# Minibinder mutants against a secreted Kitasatospora protein

The target is a secreted protein/lipoprotein from Kitasatospora.

Target sequence: MTAYQAWWDVQVDVLGRSDSDGTPLRQYATGSAFTETVISLTQLHDNKLVMIGRPRTSPILKSLDLQANPPTATVEDCLDVTGWHQADASTKEIRDPQPRLSRYPATVVMKKYGNRWLVAEFTREEGKSC

Starting binder sequence: SFDDLSDEELERLIRKLYKMLVKLYQKNKDNPDEMIKEVFNIAGVDDEEDKEYFRRELLKQIEILRRRDQ

Co-folded model of the target and the binder:
């Protein structure tokens, strides 16, 4: 799942700057995953916030359908966000909304376009822990 | 159609749609469908497939805004 991890490296970078300048988001994401990243960047930027730190991923490949068009994979991830915080862009003071789950299950849909696997959907399951 | 836009143009369009939605929501919280139609009208989004794609995401954002008001 190298492509999924590369997508997270990009997420951490752009959300840490609240800005996508110089970052080719469409090389890592498509569909709603791309759209929601852009919206998240806009929300952070307009509120003078950034993300600091990084999450820990625990991805499990749940399905791989190479006969689909485009080829499709489903990944489940118990995402640990203990060390990934919303913070003031200037002071870096932590501004996490409370209450906060430190771990949550996510379902990820990946699709292959040409030679690249992209994250097409990322869905966190609200109200659950893992 | 989104096929005709560069990556930067698409990002700018998404930001524009979201910012317009937030402004309309602050003025009139009562009708999500009308807010979304007005956002598309102002932004010049005419393609029905494009509208349907963004409609789902814009509805999610309205729900997020409503939860913050509570």
């Amino acid at each position: 799942m190298t492509a999924y991890q590369a997508w997270w490296d990009v997420q951490v970078d752009v959300l840490g700057r609240s800005d996508s300048d110089g970052t080719p988001l469409r090389q890592y994401a498509t569909g709603s995953a791309f759209t929601e990243t852009v919206i998240s960047l806009t929300q952070l930027h307009d509120n003078k916030l950034v993300m600091i730190g990084r999450p820990r991923t625990s991805p499990i490949l749940k399905s791989l359908d190479l006969q689909a068009n485009p080829p499709t994979a489903t990944v489940e991830d118990c995402l640990d966000v203990t060390g990934w915080h919303q913070a003031d862009a200037s002071t870096k003071e932590i501004r996490d909304p409370q209450p906060r789950l430190s771990r949550y299950p996510a379902t990820v849909v990946m699709k292959k376009y040409g030679n690249r696997w992209l994250v097409a959907e990322f869905t966190r399951e609200e109200g659950k822990s893992c | 159609s989104f096929d005709d836009l560069s990556d930067e143009e698409l990002e700018r369009l998404i930001r524009k749609l979201y910012k317009m939605l937030v402004k309309l929501y602050q003025k009139n919280k009562d009708n999500p469908d009308e807010m979304i139609k007005e956002v598309f009208n102002i932004a010049g989004v005419d393609d029905e497939e494009d509208k349907e794609y963004f409609r789902r995401e814009l509805l999610k954002q309205i729900e997020i805004l409503r939860r913050r008001d509570q």

All structures are computed models of the binder with its target, and all binding outcomes are predictions drawn from them, not measurements.

## Contacts along the target surface from R26 to D46

The first mutant, D7→L + L10→F, changes binder helix 1, where D7 rests against target R26 and L10 against target F34. It is predicted to bind more weakly than the starting design, and the model cannot place it reliably. Losing an acid beside an arginine or crowding F34 with a second ring could each be responsible.

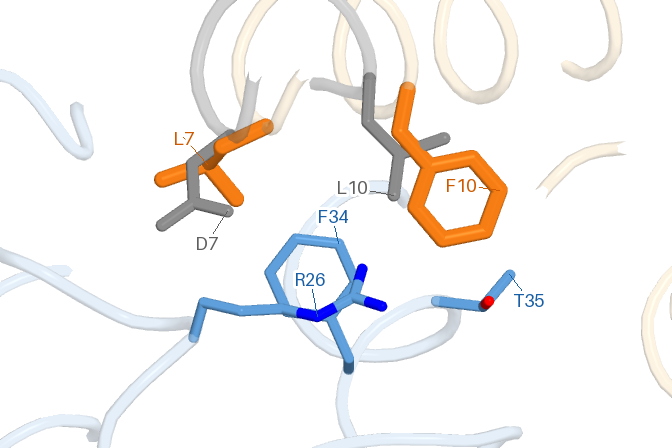
D7→L + L10→F near target R26, F34 and T35, with old side chains in gray, new ones in orange and target residues in blue. Throughout, dashed lines are the polar contacts of just the one model drawn; the text goes by what most predictions agree on, which may be fewer bonds.

E57→R reverses a charge on binder helix 3, where E57 touches target T35, E36 and I39 and sits close to the like charge of E36. The mutation is predicted to impair binding. No dependable pose emerges, although arginine could in principle pair with E36. A long, charged side chain may fit poorly this close to T35 and I39.

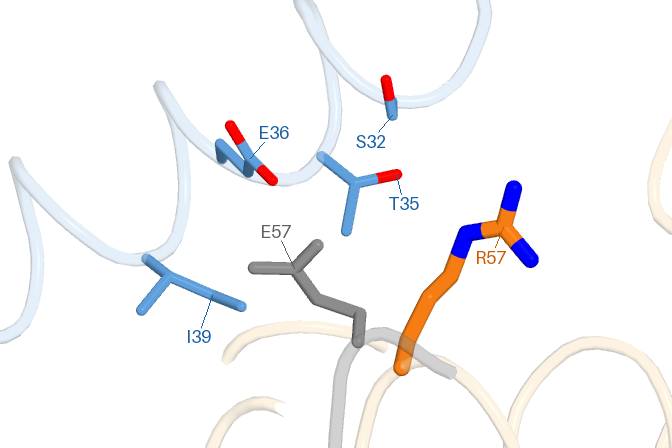
E57→R with target S32, T35, E36 and I39.

In I14→M + F54→W, the original I14 nestles among target F34, T35, V38 and I39, while F54 leans on target T35. This mutant is predicted to bind much more weakly, and its position on the target is uncertain. Both replacements are hydrophobic, so shape is the likelier problem, whether from the flexible methionine or the larger tryptophan.

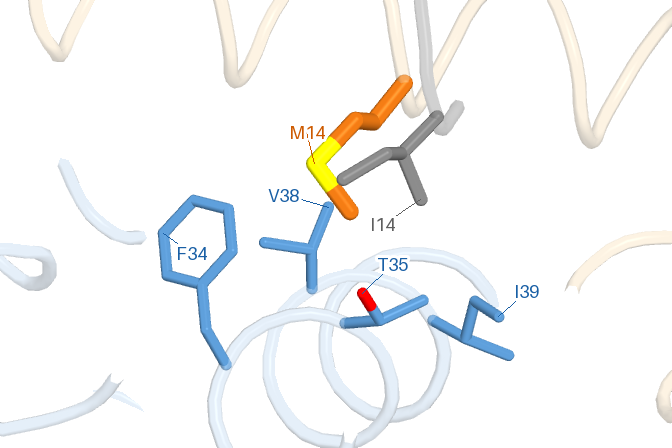
I14→M with target F34, T35, V38 and I39.

I14→V + K19→N shortens the same isoleucine and replaces a lysine that lies against target T42 and forms a salt bridge with target D46. The pair is predicted to impair binding severely, leaving no well-defined complex. Valine may underfill the hydrophobic patch, and asparagine has no charge to offer D46, but the two effects cannot be separated.

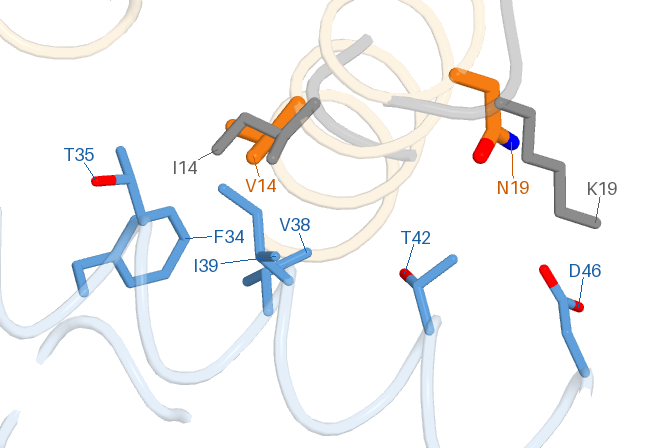
I14→V + K19→N with target F34, V38, I39, T42 and D46.

E11→W + K19→L exchanges charged residues for hydrophobic ones. Binder E11 hydrogen-bonds to target S20 and touches F34 and V38, and K19 supplies the bridge to D46. The result is predicted to bind far more weakly, again without a reliable pose. Added hydrophobic surface apparently does not make up for the polar interactions given up.

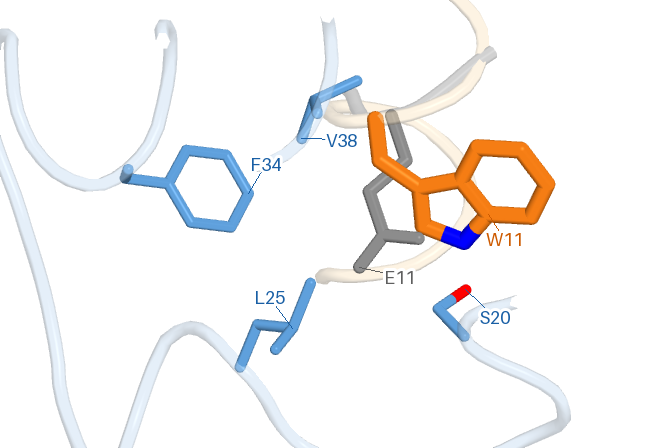
E11→W with target S20, L25, F34 and V38.

E11→R alters the binder's partner for target S20, F34 and V38 on its own. It too is predicted to impair binding, and the model does not settle on an arrangement. Like tryptophan, arginine is larger than glutamate and lacks its acceptor oxygens, which suggests that this site suits a modestly sized hydrogen-bond acceptor.

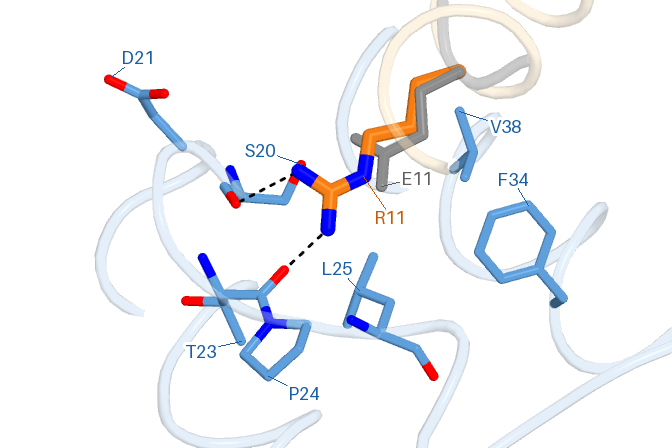
E11→R with target S20, D21, L25, F34 and V38.

## Helix 3 over T35 and I39, helix 1 beside F34 and D46

E57→I puts a branched hydrocarbon in place of the binder glutamate that touches target T35, E36 and I39. The mutant is predicted to bind more tightly and becomes the current lead. I57 sits against target S32 and T35, and the like-charge pairing with E36 disappears, as does a hydrogen bond from binder Y18 to target Q43. Since arginine also removes the negative charge, the benefit probably depends on a compact, nonpolar side chain as well.

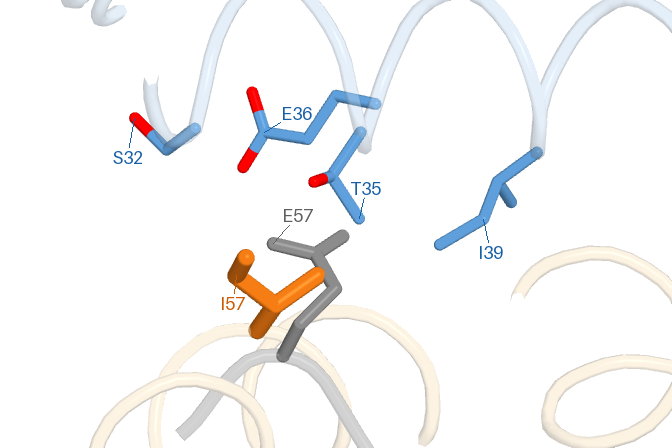
E57→I with target S32, T35, E36 and I39.

On this background, Y53→F + F54→K changes neighboring aromatic residues. Y53 lies over target G31, S32 and T35, hydrogen-bonding to T35 and to the backbone of G31 and S32, and F54 touches T35. The combination is predicted to impair binding sharply, and no trustworthy pose is found. Phenylalanine lacks the hydroxyl for those bonds, while lysine puts a charge where a ring had been. Either change could be costly.

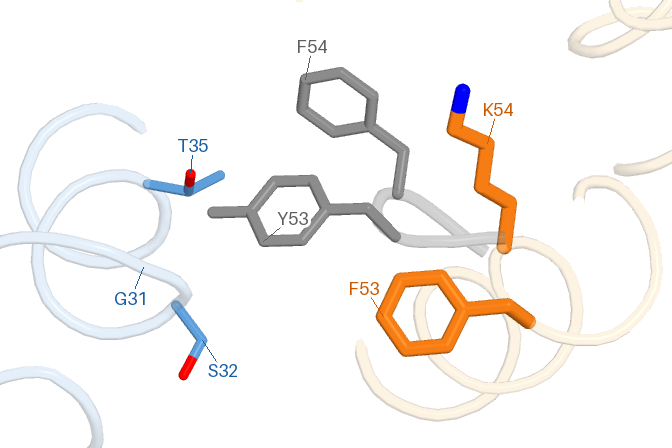
Y53→F + F54→K, laid onto the earlier design's pose, with target G31, S32 and T35.

K19→G removes the binder side chain that touches target T42 and pairs with D46. Relative to the current lead, it is predicted to bind more weakly. G19 makes no lasting contact, and binder E11 no longer touches target F34. The missing salt bridge is a likely cause, although glycine may also loosen helix 1.

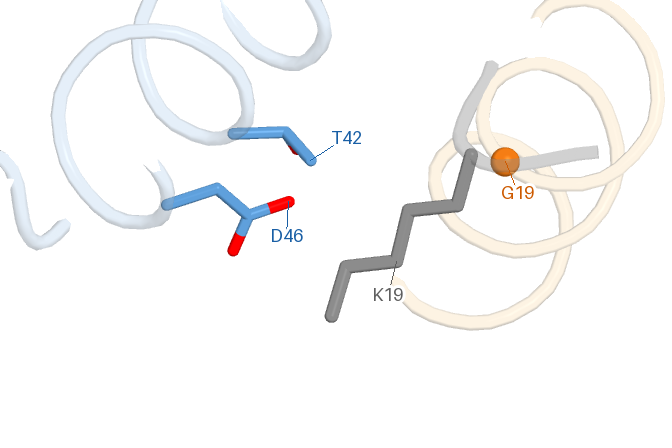
K19→G with target T42 and D46.

Q61→T shortens a helix 3 residue that, in the current lead, rests on target I39. This single mutation is predicted to impair binding greatly, and the binder's placement becomes uncertain. Threonine may be too short to cover I39, and its branching near the backbone is less favorable in a helix.

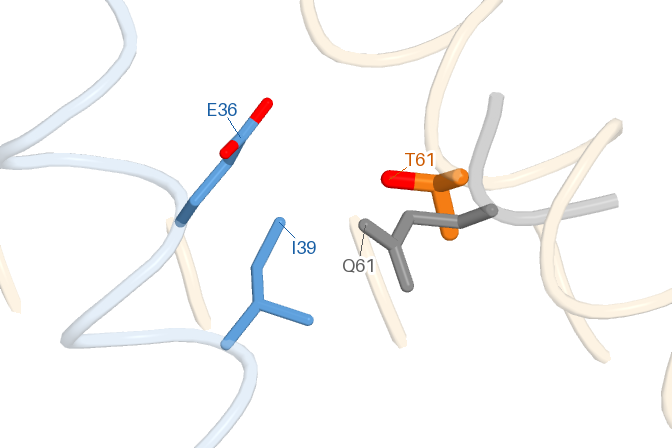
Q61→T with target E36 and I39.

L10→S + Q61→M changes binder contacts with target F34 and I39, respectively. The mutant is predicted to bind more weakly. S10 touches F34 and hydrogen-bonds to R26, and M61 lies against T35 and I39. The binder also shifts: its F2 gains packing and a backbone hydrogen bond with target R26, and its D3 a salt bridge there, while K19 leaves T42 and Y53 loses its hold on G31. The new interactions around R26 seem not to repay those lost elsewhere.

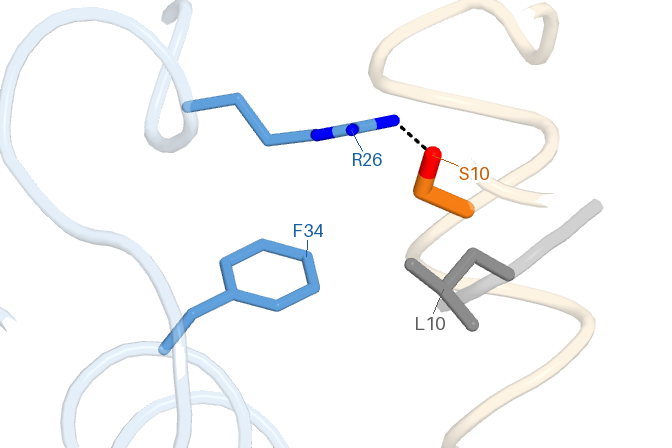
L10→S with target R26 and F34.

Y53→Q replaces only the tyrosine that covers and hydrogen-bonds to target G31, S32 and T35. The change is predicted to impair binding. Q53 keeps no persistent contact with the target, despite being able to form hydrogen bonds. The rigid tyrosine ring probably provides both the packing surface and the reach that brings a polar group to this backbone.

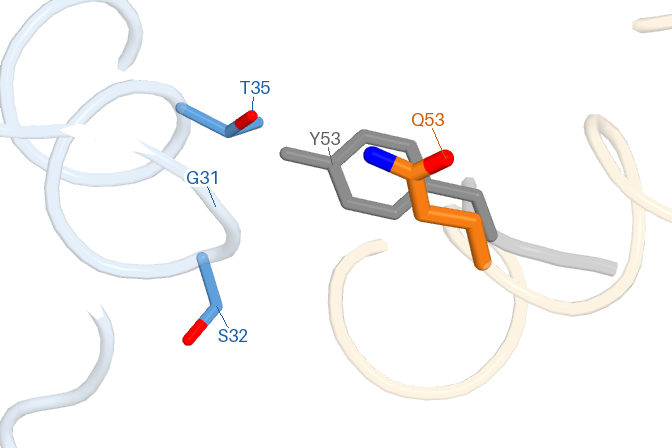
Y53→Q with target G31, S32 and T35.

## The T42 region and the binder's outer positions

K19→R + K23→I involves two helix 1 lysines: K19 contacts target T42 and D46, whereas K23 has no stable target partner. This mutant is predicted to bind more tightly and takes over as the current lead, with I57 retained. R19 preserves the T42 contact and the D46 salt bridge, and I23 also stays free of the target. Arginine's broad charged group may pair better with D46, but the contacts are unchanged in kind, and neither mutation can be credited alone.

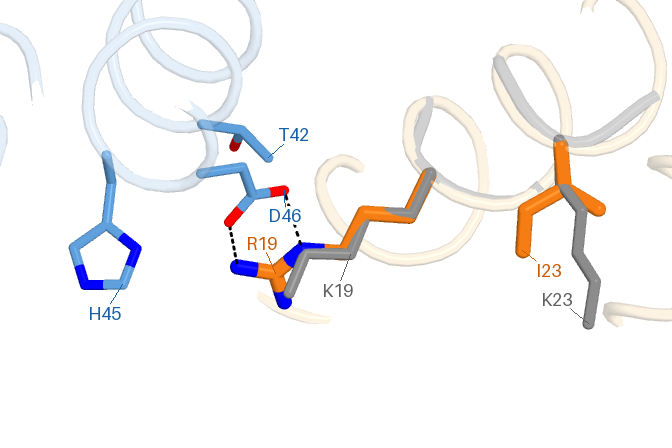
K19→R + K23→I with target T42, H45 and D46.

In R15→H + Q61→K, the outgoing arginine lies along target T42 and the glutamine along target I39. Together the mutations are predicted to impair binding. H15 forms a hydrogen bond to T42, and K61 still touches I39. Histidine may cover T42 less well, or the lysine's charge may be unwelcome beside a hydrophobic residue.

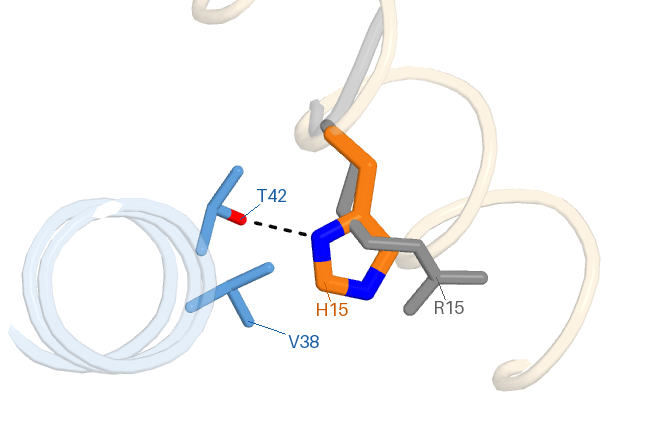
R15→H with target V38 and T42.

L65→F enlarges a helix 3 residue that makes no sustained contact with the target. The mutant is predicted to bind about as tightly as the current lead and is not carried forward. F65 does not engage the target either, which may be why the extra bulk matters little.

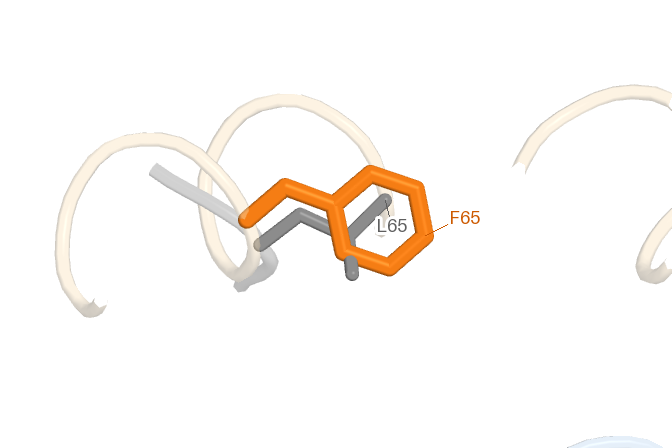
L65→F, with no target residue close enough to be drawn.

F2→K + N28→G changes two binder loop residues, neither of which holds a steady contact with the target. The pair is predicted to improve binding, so both mutations enter the current lead. K2 and G28 likewise have no regular target partners, and contacts therefore do not explain the gain. An indirect effect on the binder's own conformation is possible.

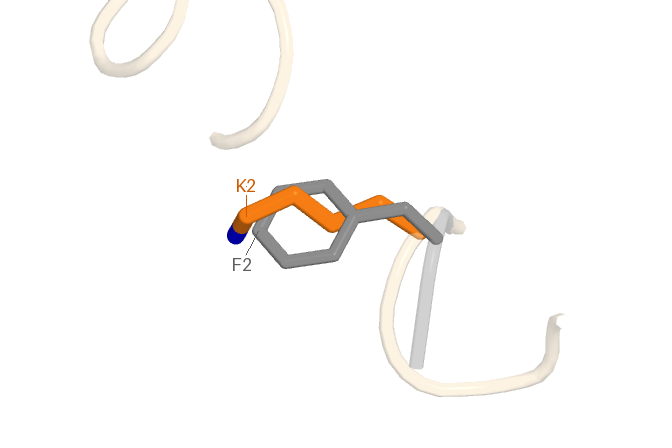
F2→K, with no target residue close enough to be drawn.

R15→K + F40→L combines a conservative change against target T42 with one in binder helix 2, where F40 has no steady target contact. It is predicted to leave binding essentially unchanged, and the current lead stays. K15 still lies along T42 and L40 remains out of contact, while binder R68 loses a contact with target Q43. Lysine's long aliphatic stem appears able to stand in for arginine's.

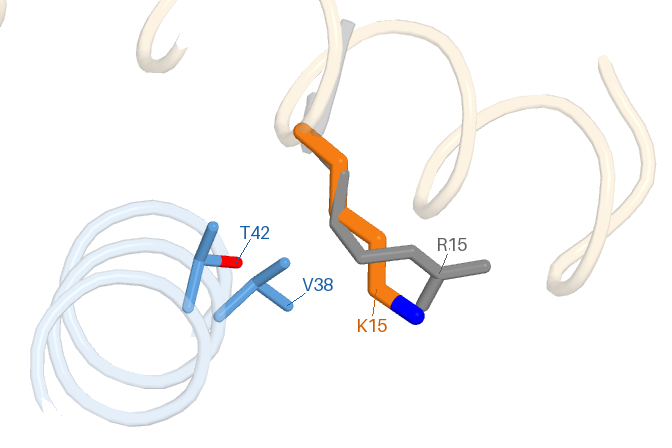
R15→K with target V38 and T42.

D7→E + R19→Y acts at both ends of the helix 1 interface. In the current lead, D7 packs against and forms a salt bridge with target R26, and R19 touches T42 and bridges to D46. The mutant is predicted to bind much more weakly. E7 reaches target P24, L25, R26 and F34 and hydrogen-bonds to the backbone of L25 and R26, while Y19 touches T42 and D46 and hydrogen-bonds to D46. Binder L5 gains a backbone hydrogen bond to R26, Y18 regains its bond to Q43, and R68 lets go of Q43. Both salt bridges are gone, however, and the added contacts apparently cannot replace them.

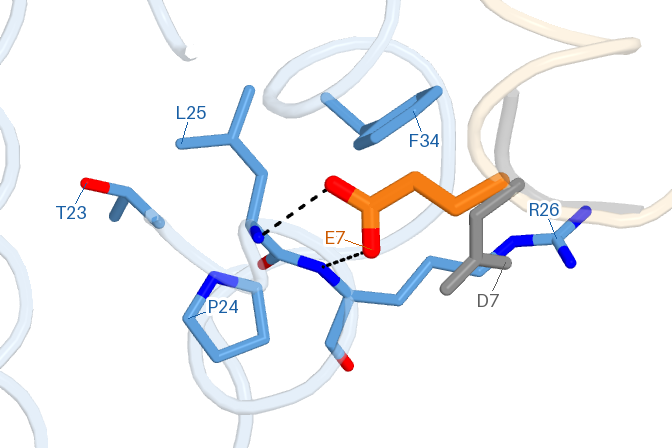
D7→E with target T23, P24, L25, R26 and F34.

## The overall interface

The best design carries F2→K + K19→R + K23→I + N28→G + E57→I. It is predicted to bind much more tightly than the starting design, and its interface is modeled with confidence.

Final binder sequence: SKDDLSDEELERLIRKLYRMLVILYQKGKDNPDEMIKEVFNIAGVDDEEDKEYFRRILLKQIEILRRRDQ

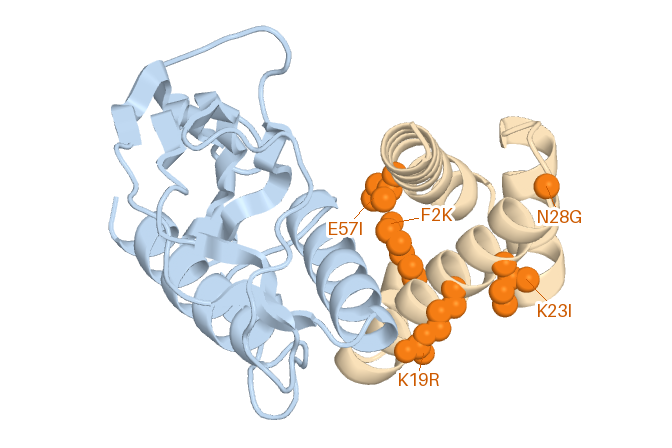
The whole final complex, with the target in pale blue, the binder in pale orange and side chains that differ from the start as orange spheres.

The predictions favor a closely fitted, largely nonpolar center over target F34, T35, V38 and I39. Binder L10, I14 and F54 supply this in the starting design, and every mutant that changes them is predicted to bind more weakly, though always alongside a second mutation. Y18 extends the coverage to I39, T42 and Q43 and is never varied. Position 57 favors a compact hydrophobic residue such as isoleucine over either charge tried, and glutamine remains the preferred residue at 61, beside I39.

Around this center, the models favor specific polar partners: tyrosine at 53 for target G31, S32 and T35, glutamate at 11 for S20, and a long, positive side chain at 19 for D46. Aspartate at 7 faces R26, and either arginine or lysine appears to serve at 15, against T42. The final design also pairs K60 with target E36 and R67 with E126, and rests R68 on Q43, although no mutant tests these residues.

The predictions argue against bulky replacements at 11, a short branched residue at 61, and removal of the tyrosine at 53 or the charge at 19. They also disfavor gaining contacts near R26 at the expense of established salt bridges or the fit along the rest of the target surface.